Mutating a minibinder against a Pedobacter YdeI/OmpD-associated protein

The target was the Pedobacter protein annotated as bacteriocin-protection, YdeI or OmpD-associated, or possibly one domain of it: MSALLLDKILMLEKFPGKGGWTFVRLPEIKTPSGKPLGWDKVRALFDDFEVSEMGLLSLGNGQRFLPVKSQIRKSIGKQAGDQIRLQLFARIKELDVRAEFLLCLEDDPEALTHFQSWKAQEREKYISWIEQAQNTEQQVERMAQAVDRIAAGLFFTS

The starting design was a 64-residue minibinder: SRAERLKAELRRLIRTHKFLAENGLASPEELERIENQIFQVMLAAIDEGFADDDPDEDRIFGWN

Predicted structure:
């Protein structure tokens, strides 16, 4: 279950100029200190229309905003000047399988040596199998199994 | 063209912000100043009309 970050009635606005983006201002949500732009992702409900993942953008003064694209506006029948109910939920950070698997291999020099000696197609078989697990716990279990098999020099299908 | 210069400047600022943030080389205040610069360049791009109602923020900001 994702943590609720915001549930407010907010007004759709439009930036001035020829191109003019429609957006919603998020004054209660501040940029995390010391992180790159887009580090924090959210799941958003614009009225009843869900966007599974969005990056929060910066107004440059510590305040954040979200663009409200035409697909969203058409679905909810609204435009700049209208009010929406905006619900934001923190995204649970998904496991970066490739990065975490590399860290696991780096802790086992024999496995790392075998894995690095293989062609990319063989390396991808292990990575794909790990990625296909139903949840993060199973992905971690598959990483451990993969490292043990690779340390023994075993290709994925051997 | 001016559109290409604005896009290049935006990419440069975003890369600089990412580098400084990831390496701890700037204070929160310096990072906020760069964020303001990014926003101002973005507004200039919108004013020129090449960033319309359907912005491609993933391409513009380089995140997935």

The site consisted mostly of target loops, with a hydrophobic patch formed by Phe15, Trp21, Leu57, Leu59 and Phe65, and positive charges nearby at Lys69 and Arg73. The binder's second helix lay across target Phe15, while the following loop and third helix gathered around target Trp21. All structures and effects on binding described here were computed, not measured.

Each mutant was made from the best binder so far, the incumbent, and compared with it.

According to the structural model, Ala51→Thr greatly increased binding. In the binder loop after the second helix, alanine had rested against target Trp21. Threonine instead met target Gly19 and hydrogen-bonded to Trp21 through its backbone. Binder Ile46 and Phe50 gained backbone hydrogen bonds to target Lys18 and Trp21, respectively. This closer fit between loops probably outweighed the polar bonds lost at target Ser70 and Arg73. The mutant became the incumbent.

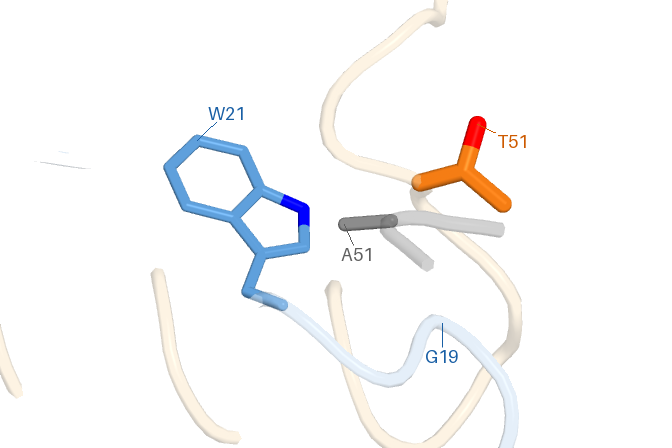
Ala51→Thr, with the old binder laid onto the new pose, the old side chain in gray, the new in orange, and target Gly19 and Trp21 in blue. In every panel, a dashed line is a polar contact in that particular model; the text goes by what most predictions agree on, which may be fewer bonds.

The mutant Glu22→Lys was classified as affinity-neutral in the prediction. Neither side chain at this first-helix position kept a stable contact with the target, which may be why reversing the charge mattered so little. The incumbent stayed.

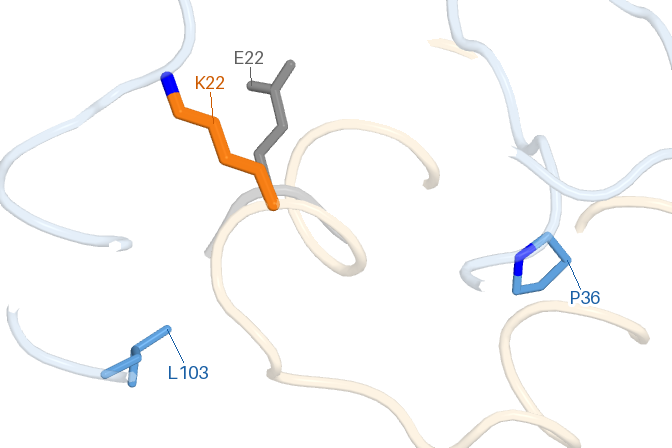
Glu22→Lys, shown with target Pro36 and Leu103.

Following Glu32→Arg and Met42→Leu, both in the second helix, the complex showed improved predicted binding. Glutamate had only grazed target Asn61 and Gly62, and arginine found no lasting partner. Methionine had lain against target Phe15 and Phe65, whereas the shorter, branched leucine settled on target Trp21. That repacking was a plausible cause, although this comparison could not separate the mutations. Both were carried forward.

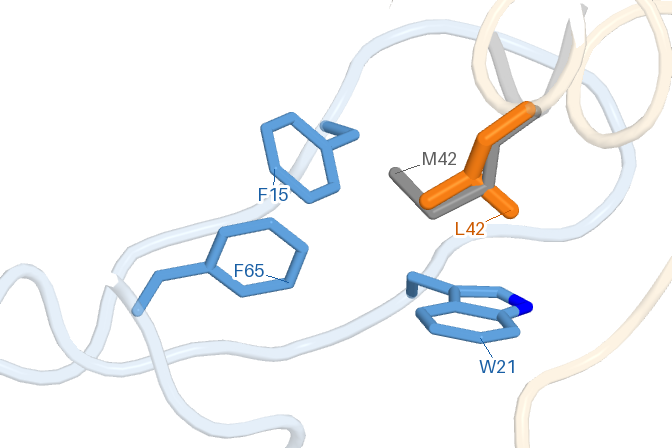
Met42→Leu, shown with target Phe15, Trp21 and Phe65.

In the model, Glu57→Val increased binding. This third-helix glutamate had touched target Trp21 and formed a salt bridge with target Lys69. Valine kept only the tryptophan contact, suggesting that a nonpolar neighbor for the indole ring was worth more than the charge pair. Val57 joined the incumbent.

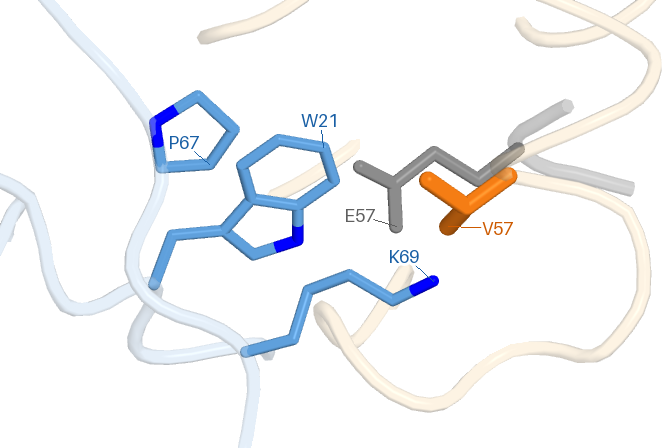
Glu57→Val, shown with target Trp21, Pro67 and Lys69.

The mutant Glu35→Tyr was predicted to be affinity-reducing. From the second helix, glutamate had brushed target Ser58 and Arg64, while tyrosine pressed against target Trp39 and Ser58. The added packing did not explain the decline, and the mutation was dropped.

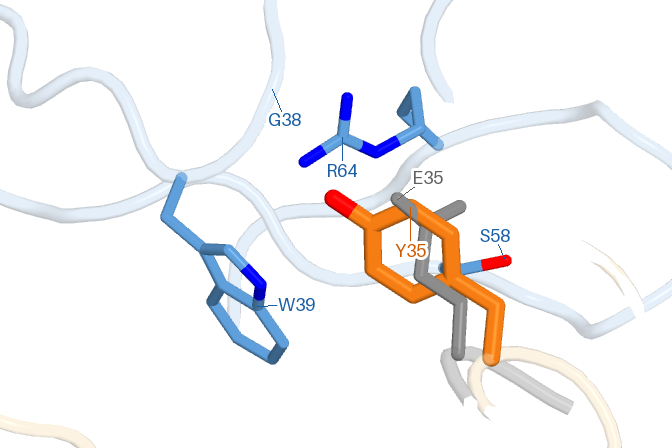
Glu35→Tyr, shown with target Trp39, Ser58 and Arg64.

Following Leu43→Phe, the modelled complex showed impaired binding. Leucine, in the second helix, had sat against target Phe15, but the larger ring met target Pro16 instead. Binder Ile46 also lost touch with Phe15, and binder Asn36 with target Gly60, so the extra bulk may have unseated the helix. Leu43 was retained.

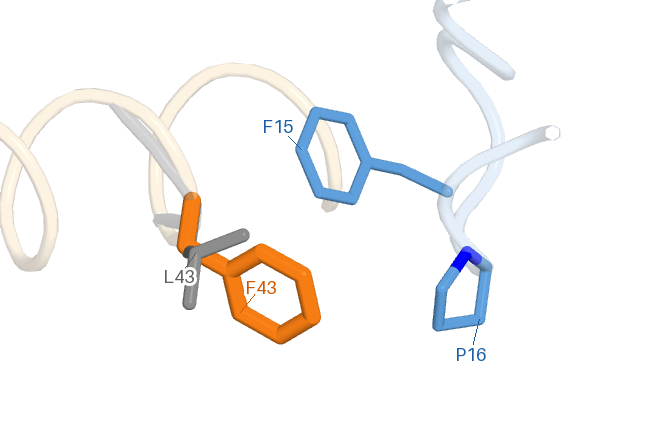
Leu43→Phe, shown with target Phe15 and Pro16, the old binder laid onto the new pose.

According to the model, Phe39→Tyr with Phe50→Gly sharply decreased binding. In the second helix, tyrosine preserved the contacts with target Phe15, Leu59 and Phe65 and added Gly60. In the loop, glycine gave up both the packing and the backbone hydrogen bond to target Trp21. Losing that ring could have been costly, as could bringing a hydroxyl into a nonpolar patch. Neither mutation was kept.

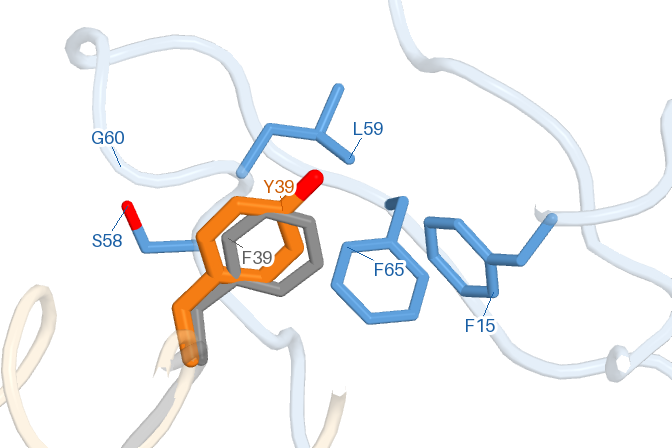
Phe39→Tyr, shown with target Phe15, Leu59, Gly60 and Phe65, the old binder laid onto the new pose.

For the mutant Leu42→Ile, the computed classification was affinity-neutral. Both isomers leaned on target Trp21, so this contact apparently tolerated a shift in branching. A few new contacts elsewhere brought no clear benefit, and Leu42 remained.

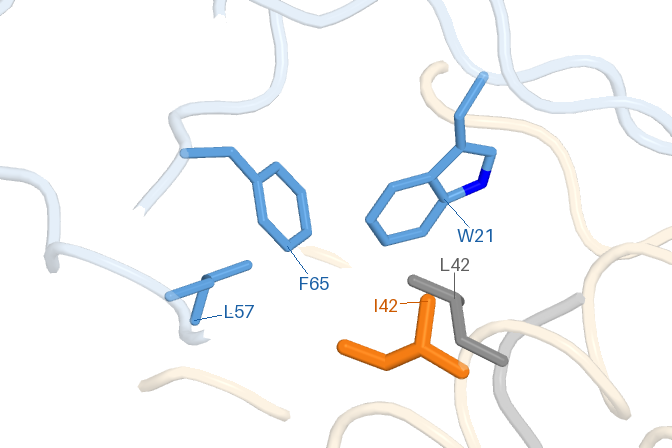
Leu42→Ile, shown with target Trp21, Leu57 and Phe65.

Following the reversion Arg32→Glu, predicted binding was essentially unchanged. Neither residue engaged the target consistently. This pointed to Met42→Leu as the likely source of the earlier joint gain, though Arg32 stayed in the incumbent.

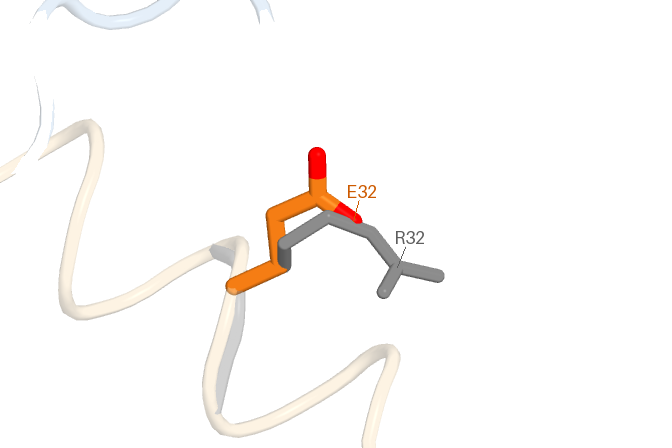
Arg32→Glu, with the old binder laid onto the new pose and no target residue near enough to draw.

The model indicated that Ala3→Leu with Glu22→Lys left binding about the same. Both first-helix positions lacked a persistent target contact before and after, so the new side chains presumably had little to act on. The pair was set aside.

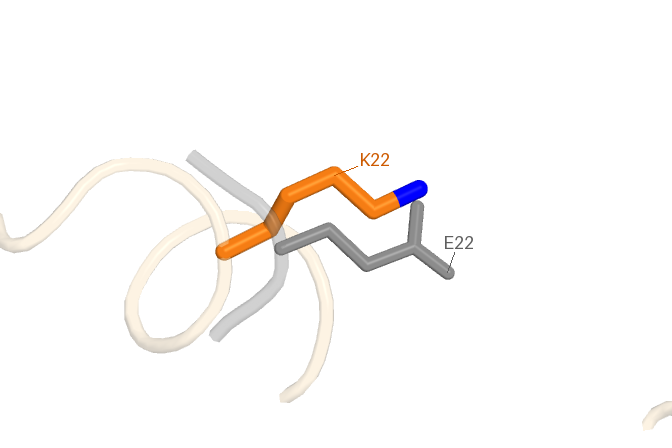
Glu22→Lys, with no target residue near enough to draw.

The mutant combining Asn36→His, Phe39→Gln, Phe61→Tyr and Trp63→Asp was predicted to be strongly affinity-reducing. Histidine lost the contact with target Gly60. Glutamine stayed on target Leu59 and hydrogen-bonded to its backbone, but abandoned target Phe15 and Phe65. Tyrosine kept target Leu57 while exchanging Trp21 for Trp39. Near the binder's C-terminus, Trp63 had covered target Met54, Gly55, Leu57 and Pro67, whereas aspartate merely skimmed target Lys41. The loss of so much hydrophobic packing was the likely cause, with no single mutation isolated. All were discarded.

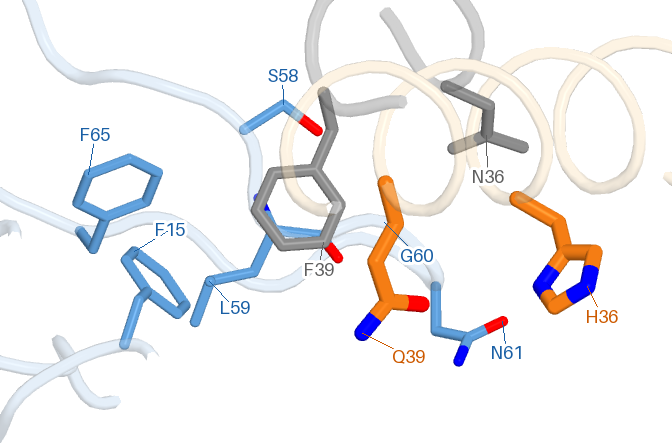
Phe39→Gln and Asn36→His, shown with target Phe15, Leu59, Gly60 and Phe65.

Following Phe61→Gln, the complex showed little change in computed binding. The third-helix ring had contacted target Trp21 and Leu57. Glutamine lay along target Gly55, Leu57 and Pro67 and hydrogen-bonded to the Gly55 backbone, while binder Trp63 let go of Gly55 and Pro67. Gains and losses seemed to cancel, and Phe61 stayed.

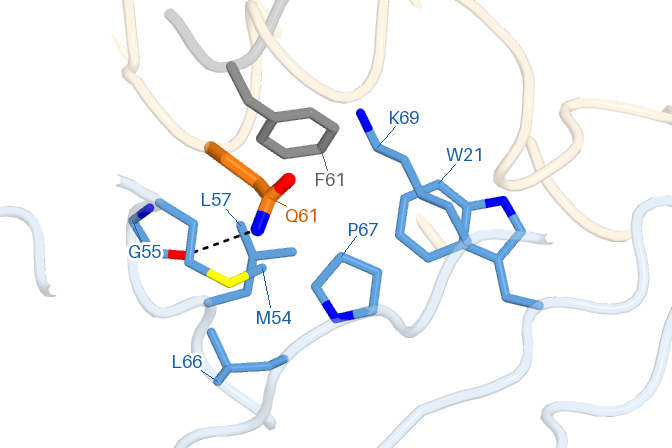
Phe61→Gln, shown with target Trp21, Gly55, Leu57 and Pro67.

According to the structural model, Phe39→Asp greatly decreased binding. The ring's contacts with target Phe15, Leu59 and Phe65 gave way to packing and a hydrogen bond at target Ser58, and binder Ile46 lost its backbone bond to target Lys18. Here position 39 was changed alone, supporting the inference that a small charged group could not replace a ring in this hydrophobic cluster. The incumbent stood.

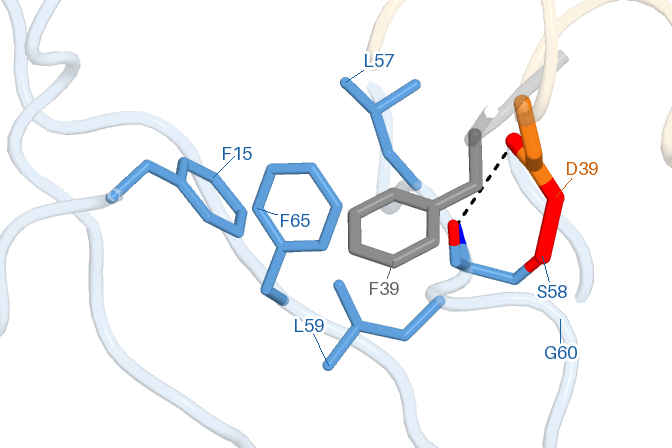
Phe39→Asp, shown with target Phe15, Ser58, Leu59 and Phe65.

The mutant Ile46→Leu was classified by the model as affinity-reducing. Near the end of the second helix, leucine preserved the backbone hydrogen bonds to target Lys18 and Gly19 and the contacts with target Phe15 and Trp21. However, it no longer nestled against target Gly17 and Gly19. Isoleucine's shape probably suited this glycine-rich loop better, and Ile46 was kept.

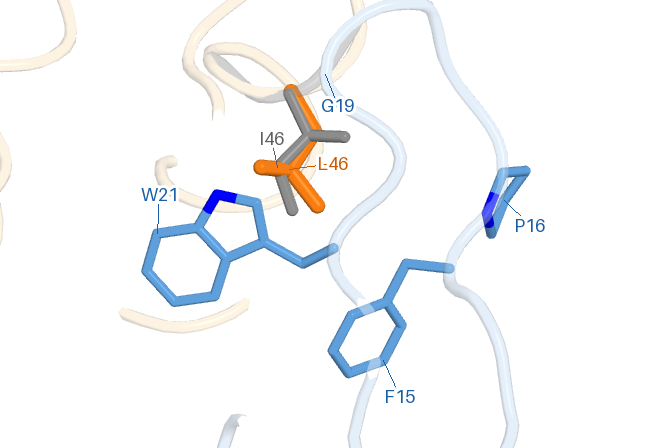
Ile46→Leu, shown with target Phe15, Gly19 and Trp21, the old binder laid onto the new pose.

Following Lys18→Val, Glu22→Lys, Glu48→Asp and Arg59→Glu, the complex showed improved predicted binding. Binder positions 18 and 22, previously unengaged, both settled against target Pro36. On the same helix, Ile14 reached target Leu37, and His17 left target Trp39 to touch Pro36 and hydrogen-bond to the Leu37 backbone. Binder Asp48 lost the glutamate's faint contact with target Lys18, and position 59 still had no regular partner. The first helix's new foothold was a likely explanation, but no mutation could be credited alone, and Glu22→Lys had earlier made little difference. All four entered the incumbent.

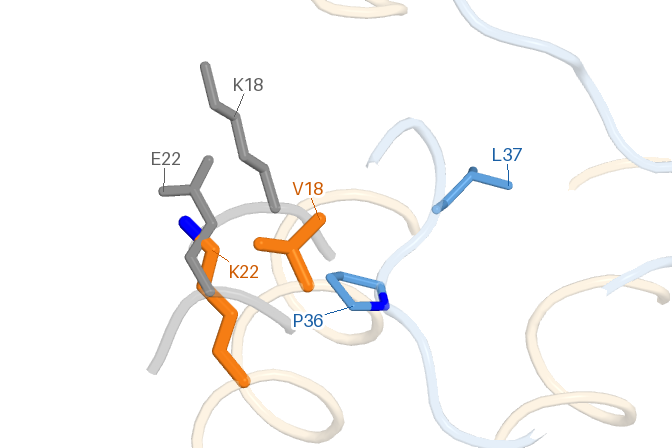
Lys18→Val and Glu22→Lys, shown with target Pro36 and Leu37.

In the model, Val18→Met, Leu42→Tyr, Phe50→Val and Trp63→Thr together greatly decreased binding. Binder positions 18 and 22 both came away from target Pro36. Valine kept the backbone hydrogen bond to target Trp21 without the ring's packing, and threonine retained only target Met54 from the tryptophan's broad footprint. Tyrosine added contacts with target Phe15 and Phe65, apparently too little to compensate. The mutant was discarded.

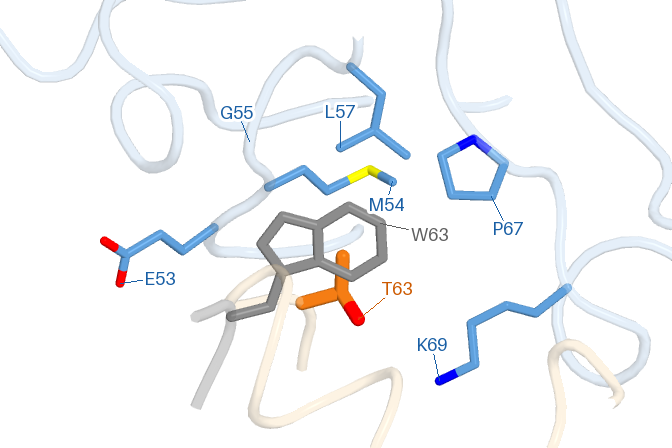
Trp63→Thr, shown with target Met54, Gly55, Leu57, Pro67 and Lys69.

The mutant carrying Glu35→Val, Phe39→Leu, Ile46→Val and Asp58→Glu was predicted to be strongly affinity-reducing. Binder Val35 gave up a hydrogen bond to target Ser58 while extending its packing to target Leu59 and Gly60, and binder Glu58 preserved the salt bridge with target Lys69. The smaller residues at 39 and 46 both lost target Phe15, and position 39 also lost target Phe65. Some first-helix contacts disappeared too. Hydrophobic character without enough reach may have been insufficient, though the effects could not be separated. None was carried forward.

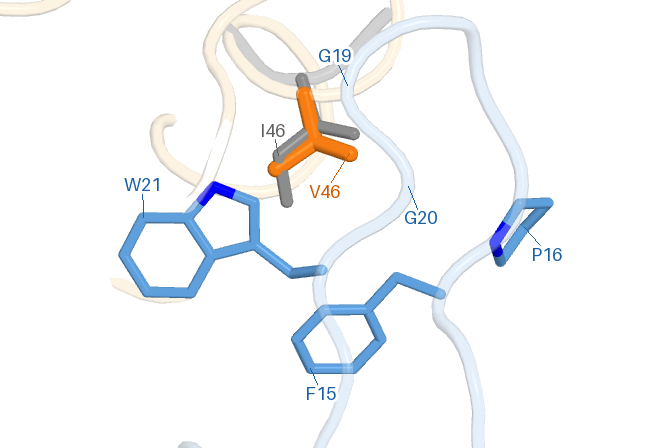
Ile46→Val, shown with target Phe15, Gly19 and Trp21, the old binder laid onto the new pose.

Following Gly49→Tyr, the modelled complex showed severely impaired binding. This loop glycine had lightly touched target Lys18 and Gly19, and tyrosine made no lasting contact. Backbone hydrogen bonds from binder Ile46 to target Lys18 and from binder Phe50 to target Trp21 were lost. Glycine can adopt backbone angles that other residues resist, and it may have allowed the turn that aligned these bonds. Gly49 was retained.

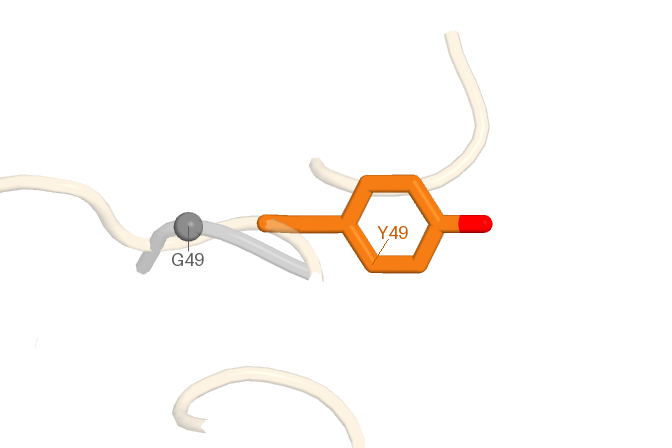
Gly49→Tyr, with the old binder laid onto the new pose and no target residue near enough to draw.

The best design overall carried Lys18→Val, Glu22→Lys, Glu32→Arg, Met42→Leu, Glu48→Asp, Ala51→Thr, Glu57→Val and Arg59→Glu. It was predicted to bind far better than the starting design, and its interface was modelled with confidence.

Its sequence was: SRAERLKAELRRLIRTHVFLAKNGLASPEELRRIENQIFQVLLAAIDDGFTDDDPDVDEIFGWN

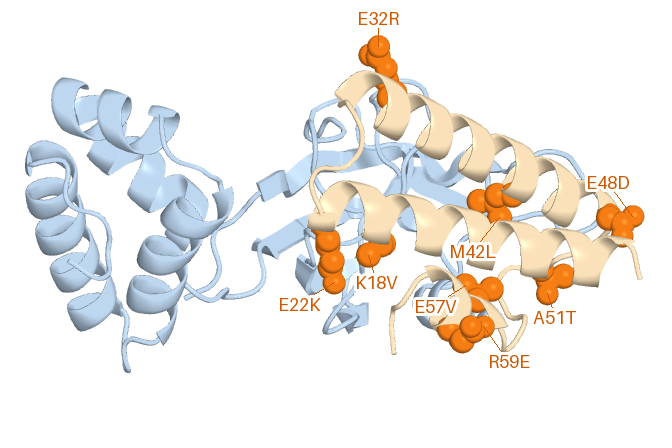
The whole final complex, with the target in pale blue, the binder in pale orange, and side chains that differ from the start as orange spheres.

Taken together, the predictions favored a binder that covered target Phe15 and Trp21 with closely fitting nonpolar side chains: phenylalanine at 39, leucine or isoleucine at 42, leucine at 43, isoleucine at 46 and valine at 57. They also favored Gly49 and Thr51, in a stretch that hydrogen-bonded through its backbone to the target loop from Lys18 to Trp21. Large aromatic rings at binder positions 50 and 63, and a first helix resting on target Pro36 and Leu37, appeared useful too, though that evidence came only from combined mutations. Binder positions 3 and 32 tolerated the changes tried, and 61 accepted glutamine.

The changes to avoid, by these predictions, were a small charged residue at binder position 39, aromatic bulk at 35, 43 or 49, and even the modest swap to leucine at 46. New polar bonds were not expected to make up for uncovering the target's central hydrophobic patch.